# Mutating a minibinder against a Microbacterium transcriptional regulator

The target is a transcriptional regulator from an unclassified Microbacterium, possibly just one domain of it.

Target sequence: MSRAESTDPVARLNDTFAPSVAFGLMAVLNDGADLEVETLRRIFPGDADGLRDAIRRLEAQRFVVVDRRLLRATGGDWVRTTPKGRAAFAAHLAALREIAWADEG

Starting binder sequence: MPTEAEFLALFRALFAQYPDPREFLRAARELRAEFPRRDMERFERRQPRRVYDRLRGRVPDSKAAQYARAFVRFVFDLGDVLLRAQ

Folding the sequences together gives this model.
């Protein structure tokens, strides 16, 4: 019975979460609450293109949902995680925890 | 003053206790506040290299650097940034 040997944590890493902004987005939205993109820009300052790209990548994998408001006066998009995205991130984070800080017991 | 091994054990225990990332961020911020800033910064500065070294050779080097940076920022920075942004 070698299940533990077949679950190499490196194999459980998900490339979608490699960029710091994508990682951070999943971490801060993990409770399922949504945040406005403008708030996310304050959390991840100085890289508006990186934030936009991370949201697009996460949305393409169905890890987040972007709720676009059609009212011009209020403008602005809101982002929240999906159950699929939260599960994928939990697996990725668990793998990283195991790799980073499992070297002794 | 805790050694590096003692700090690692504290953070490993914290990860085990708080698998939810939001709860971990809060707990990690509180844990970091229990120690002198100088000691925590010394420990923190070693972590990107430590995580990178454990990944290199198993994933492409640029990816290992990305994973290490994201993880260390999650552990040491993001909770403070999130608190200030709210």

All structures and binding outcomes here are computed predictions, not measurements.

## Helix 1 and the middle of helix 4

The first mutant combines L8F, R12A and R73F. On binder helix 1, L8 and R12 lie against target W101, and R12 also hydrogen-bonds to its backbone and touches target E104. R73, on binder helix 4, grazes target S20. By the model, this mutant is much less likely to bind, so the starting design remains the parent sequence. No reliable complex is predicted. Disturbed packing around the tryptophan is plausible, but the three effects cannot be separated here.

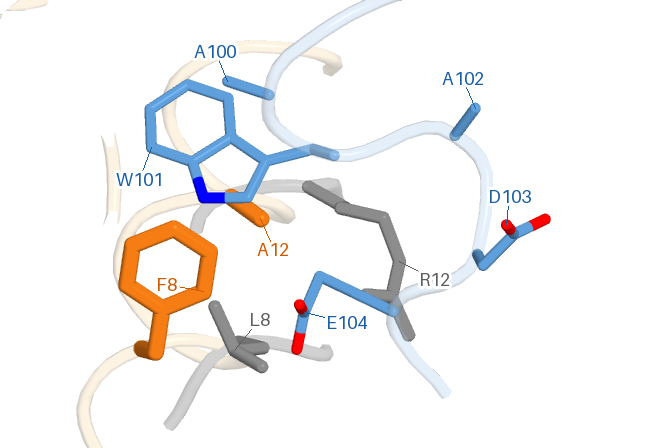
R12A and L8F beside target W101 and E104, with old side chains in gray, new ones in orange and target residues in blue. Each close-up shows one of several predicted models, with close polar atoms joined by dashes; the text counts only contacts that most of the models share.

Next come K63Y, F71W and F76L, all on helix 4. Binder K63 touches target D15, binder F71 sits among target L93, L96, R97, A100 and W101, and binder F76 has no consistent partner. The model finds binding far less likely, and the mutations are dropped. It gives no dependable placement either. One possibility is that tryptophan is too bulky for the space around binder position 71.

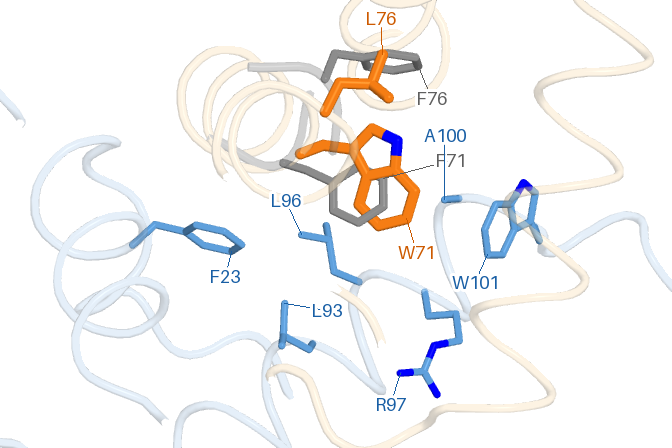
F71W and F76L with target L93, L96, R97 and W101.

Another mutant carries R22V, Y67F and A70S. R22, on binder helix 2, rests on target V28, hydrogen-bonds to its backbone and forms a salt bridge with target D31. Binder Y67 meets target L13, A18 and H92, while binder A70 meets target S20 and F23. This combination is predicted to be much less likely to bind, and the parent sequence stays. Binder F67 and S70 keep the old contacts, with F67 adding target N14, but V22 only brushes target A27, and binder R54 leaves target A100. Losing the reach and hydrogen bonding of binder R22 may matter, as may burying a serine hydroxyl.

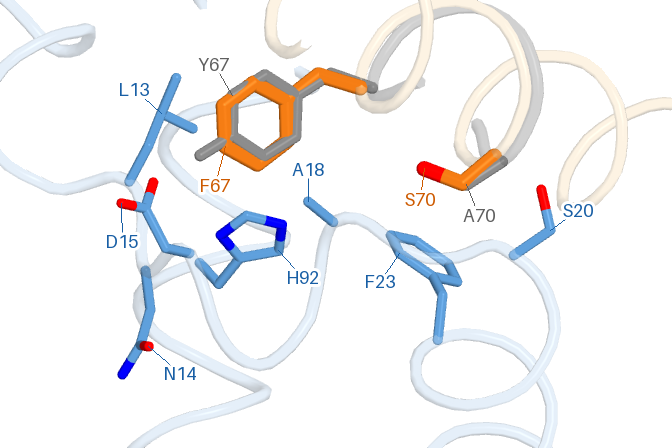
Y67F and A70S near target L13, A18, S20, F23 and H92.

L25I, F74W and L78V are tried together. Binder L25 has no lasting target contact, whereas binder F74 lies on target F23, A27 and L93, and binder L78 on target G24, V28 and F44. Binding becomes far less likely in the model, so none is kept. There is no trustworthy structure to inspect, but enlarging one side chain and shortening its neighbor could spoil the fit to this hydrophobic surface.

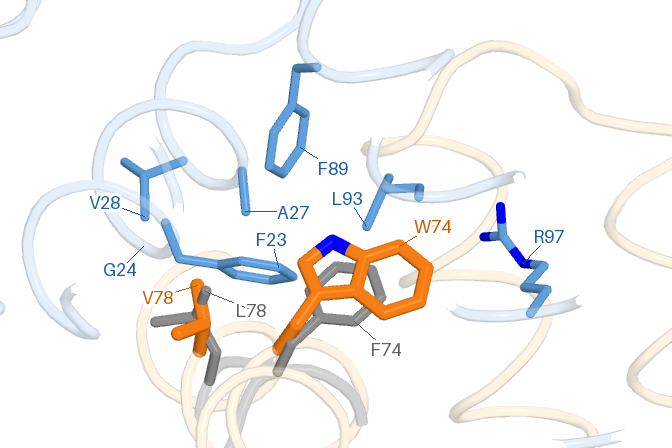
F74W and L78V facing target F23, G24, A27, V28 and L93.

The next set is D20L, R22I and Y67W. D20, in a binder loop, skims target N30, binder R22 holds target V28 and D31, and binder Y67 sits against target L13, A18 and H92. The model rates the mutant much less likely to bind, and it is set aside. No convincing arrangement emerges. Isoleucine cannot make arginine's side-chain hydrogen bonds and tryptophan may crowd its site, though neither explanation is tested alone.

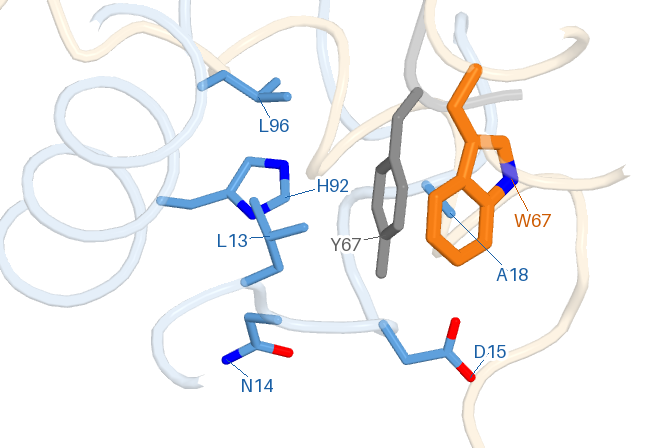
Y67W, laid onto the parent sequence's pose, among target L13, A18, H92 and L96.

## Helix 4 near target F44

L78I alone changes the binder leucine that touches target G24, V28 and F44. The mutant is far less likely to bind, by the model, so leucine stays. Binder I78 only grazes target A27, binder R22 loses its hydrogen bond to target V28, and binder A70 comes off target S20. Leucine and isoleucine have the same atoms, but isoleucine branches closer to the backbone. That shape probably fits this patch poorly and unsettles nearby contacts.

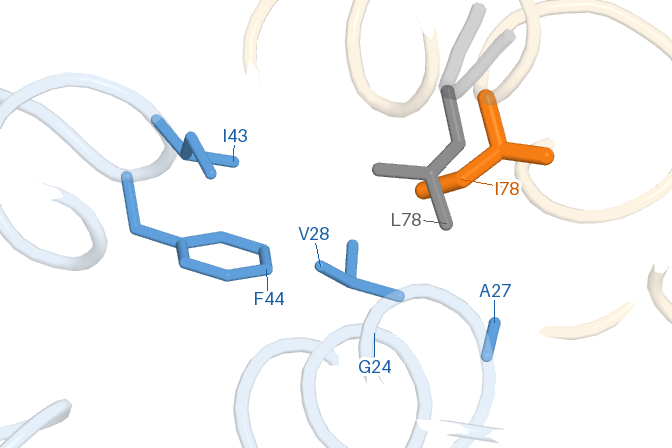
L78I beside target G24, A27, V28 and F44.

R73F, also alone, replaces the binder arginine that lightly touches target S20. The model makes this mutant more likely to bind, and it becomes the parent sequence. Binder F73 now lies against target F44, although binder R22 loses its salt bridge to target D31. An aromatic ring probably covers the target phenylalanine better than a flexible, charged chain does. This also suggests that the first mutant suffered from its helix 1 mutations.

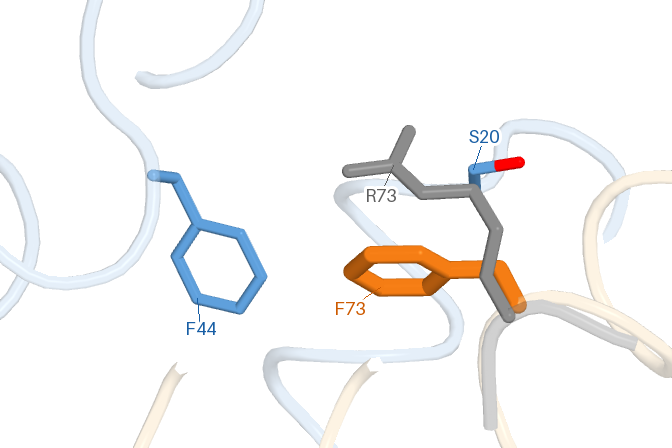
R73F with target S20 and F44.

## Around target W101 and H92

F11M, R12A and Q47L all concern target W101. Binder F11 and R12 rest on it, R12 hydrogen-bonds to its backbone, and Q47 just reaches it from binder helix 3. Binding is predicted to be much less likely, and the parent sequence is unchanged. Binder M11 and A12 still touch the tryptophan, while L47 has no stable partner. Binder L8 trades its packing there for a backbone hydrogen bond, binder F71 loses target L93, and binder R22 regains target D31 but stops packing against target V28. Methionine may support the tryptophan less well than a rigid ring, though it is not tested separately.

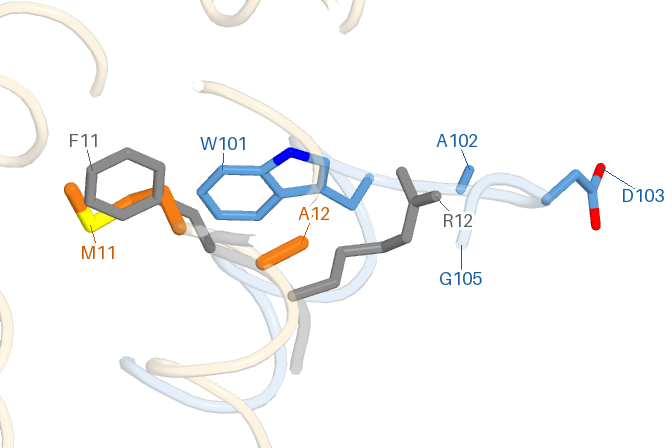
R12A and F11M near target W101, A102 and D103.

V51M, F71V and L82W follow. Binder V51, on helix 3, touches target A100, binder F71 fills the site between target L93 and W101, and binder L82 contacts target V28 and I43. By the model, the result is far less likely to bind, and it is not carried forward. Binder M51 adds target I99, but V71 keeps only target L96, and W82 only target V28. Binder F11 and F15 also lose target W101 and L93, respectively. A gap left by the small valine is a likely contributor.

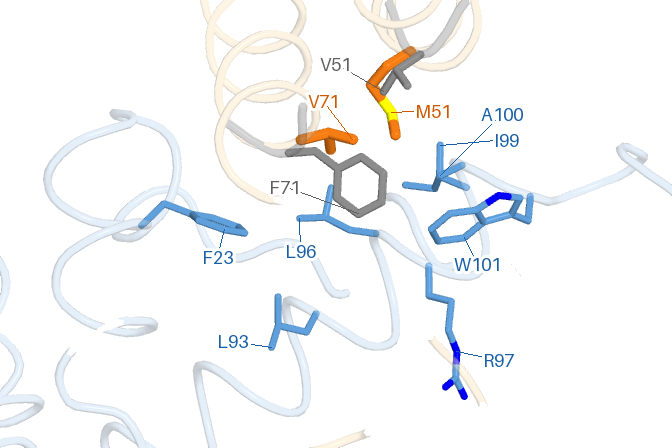
F71V and V51M with target L93, L96, I99, A100 and W101.

Y67F removes the hydroxyl from a binder ring that, in this parent sequence, touches target L13, A18, H92 and L96. The model finds it about as likely to bind, so tyrosine is retained. Binder F67 gains target N14 and D15 and loses target L96, while binder R12 picks up a salt bridge to target D103. The hydroxyl appears dispensable, which points toward R22V or A70S in the earlier mutant containing Y67F.

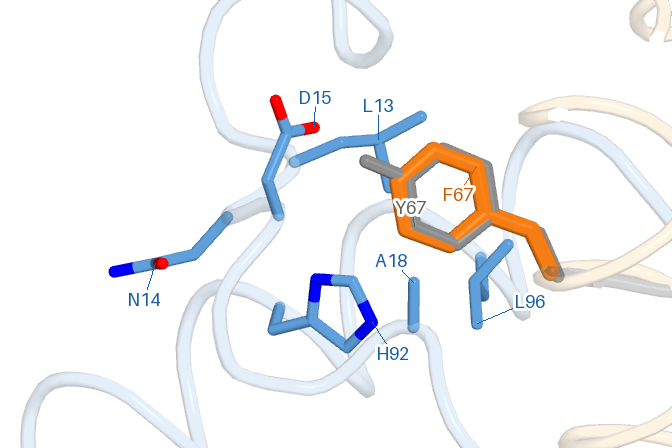
Y67F among target L13, N14, D15, A18 and H92.

Q47E puts a negative charge on the binder residue that skims target W101. Binding is much less likely in the model, and the mutation is discarded. With no reliable complex, contacts cannot explain the drop. Repulsion from the target's acidic D103 and E104 is one guess.

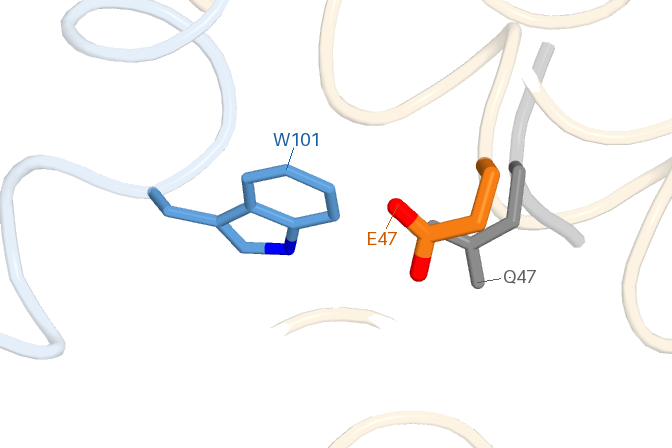
Q47E next to target W101.

R12A and Q47L are now combined with V81L. Binder R12 packs against and hydrogen-bonds to target W101, binder Q47 grazes the same residue, and V81, on binder helix 4, rests on target I43. This mutant is more likely to bind, by the model, and all three mutations enter the parent sequence. Binder A12 still touches the tryptophan, L47 has no consistent contact, and L81 only brushes target I43. Elsewhere, binder L8 and R54 gain hydrogen bonds to target W101 and A100, respectively, and binder F73 reaches target S20. Binder R54 stops packing against target A100, and binder V75 leaves target W101.

The mutated residues' own contacts do not explain the gain, which may reflect a small shift in how the binder sits. Since R12A and Q47L fare so differently alongside F11M, that methionine looks suspect, but no single mutation can be credited here.

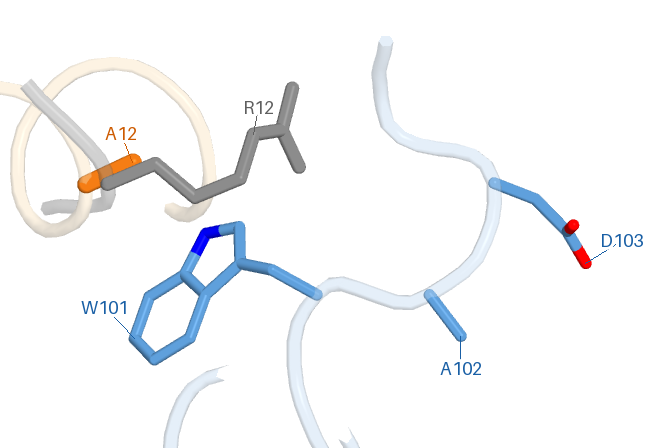
R12A beside target W101, A102 and D103.

Y67F is tried on this new parent sequence, where binder Y67 contacts target L13, A18 and H92. The predicted likelihood of binding is essentially unchanged, and tyrosine stays. Binder F67 keeps those partners and adds target N14, binder L55 gains target L13, and binder K63 loses a salt bridge to target D15. Again, the ring seems to matter more than its hydroxyl.

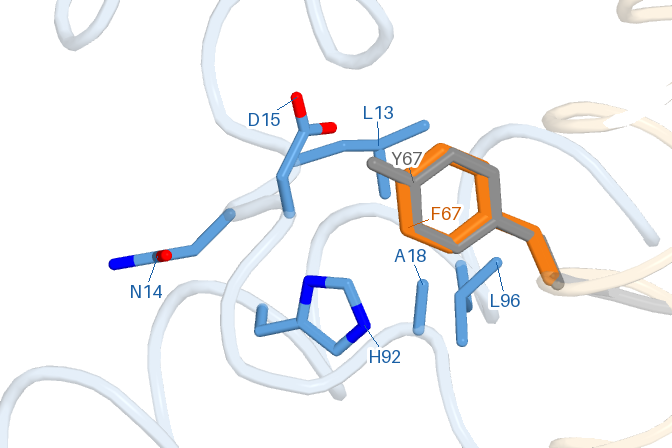
Y67F with target L13, N14, A18 and H92.

## Along helix 4 and its flanking contacts

R69I, L82A and A85V all fall on helix 4. Binder R69 just reaches target S20, binder L82 lies on target V28 and I43, and binder A85 meets target R42 and I43. The model judges binding far less likely, so the parent sequence stands. No dependable complex results. Alanine may remove useful hydrophobic contact at binder position 82, and valine, a poorer helix former, may fit badly at 85.

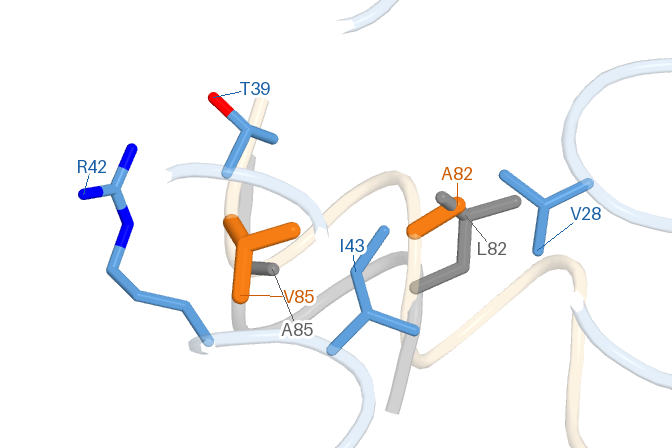
A85V and L82A near target V28, R42 and I43.

Another combination is L8I, A12F and Y67T. Binder L8 touches target W101 and E104 and makes a backbone hydrogen bond to the former. Binder A12 also touches that tryptophan, and binder Y67 lies against target L13, A18 and H92. The mutant comes out much less likely to bind in the model and is dropped. Its placement is uncertain, so reasons are tentative: threonine cannot fill the space of a ring, and the helix 1 mutations may crowd target W101.

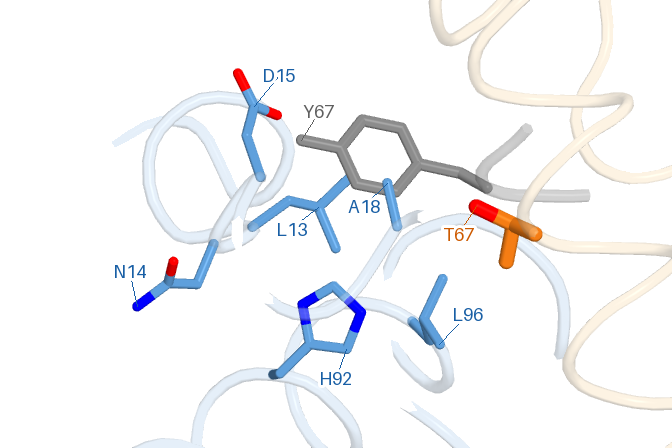
Y67T among target L13, A18, H92 and L96.

R58W, F71Y and F74Y change a loop residue and two helix 4 rings. Binder R58 forms a salt bridge with target D8 and touches target V10. Binder F71 contacts target L93, L96 and W101, and binder F74 contacts target F23, A27 and L93. By the model, binding is far less likely, and the parent sequence is kept. No reliable structure is predicted. Losing the salt bridge and pushing hydroxyls into nonpolar sites could both contribute.

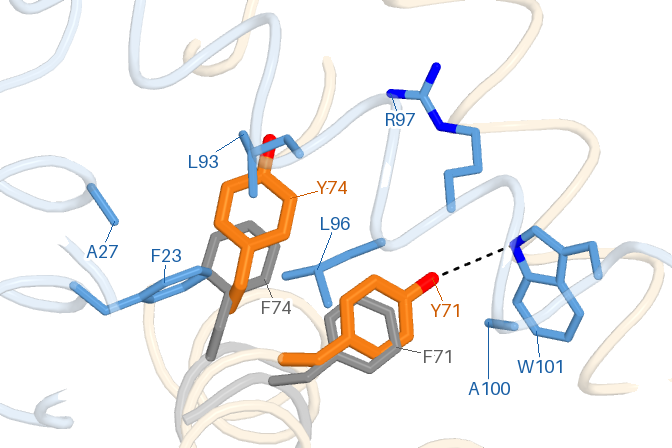
F71Y and F74Y facing target F23, A27, L93, L96 and W101.

## What this target wants from a binder

The best design carries R12A, Q47L, R73F and V81L, and by the model it is much more likely to bind than the starting design.

Final binder sequence: MPTEAEFLALFAALFAQYPDPREFLRAARELRAEFPRRDMERFERRLPRRVYDRLRGRVPDSKAAQYARAFVFFVFDLGDLLLRAQ

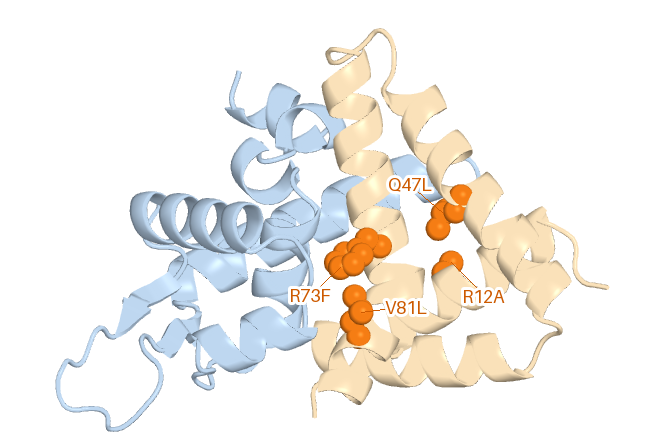
The whole final complex, with the target in pale blue, the binder in pale orange and side chains that differ from the start as orange spheres.

The predictions favor a closely fitted hydrophobic face on binder helix 4. That means phenylalanine at 71 and 74 around target L93, leucine at 78 and 82 by target V28, and small alanines at 70 and 85. Binder position 67 accepts tyrosine or phenylalanine. Phenylalanine at binder position 73, against target F44, is the only gain traced to a single mutation.

Around that face, the favored design places binder L8, F11, A12 and F15 against target W101. It also keeps basic side chains at the edges: binder R22, R50 and R54 hydrogen-bond to the target backbone, and binder R50, R58 and K63 pair with target E104, D8 and D15, respectively.

The clearest things to avoid in the binder are isoleucine at 78 and glutamate at 47, each predicted to be very costly alone. The predictions also disfavor replacing binder F11, R22, F71, F74 or L82, or putting tryptophan or threonine at 67, although that evidence comes only from combined mutations.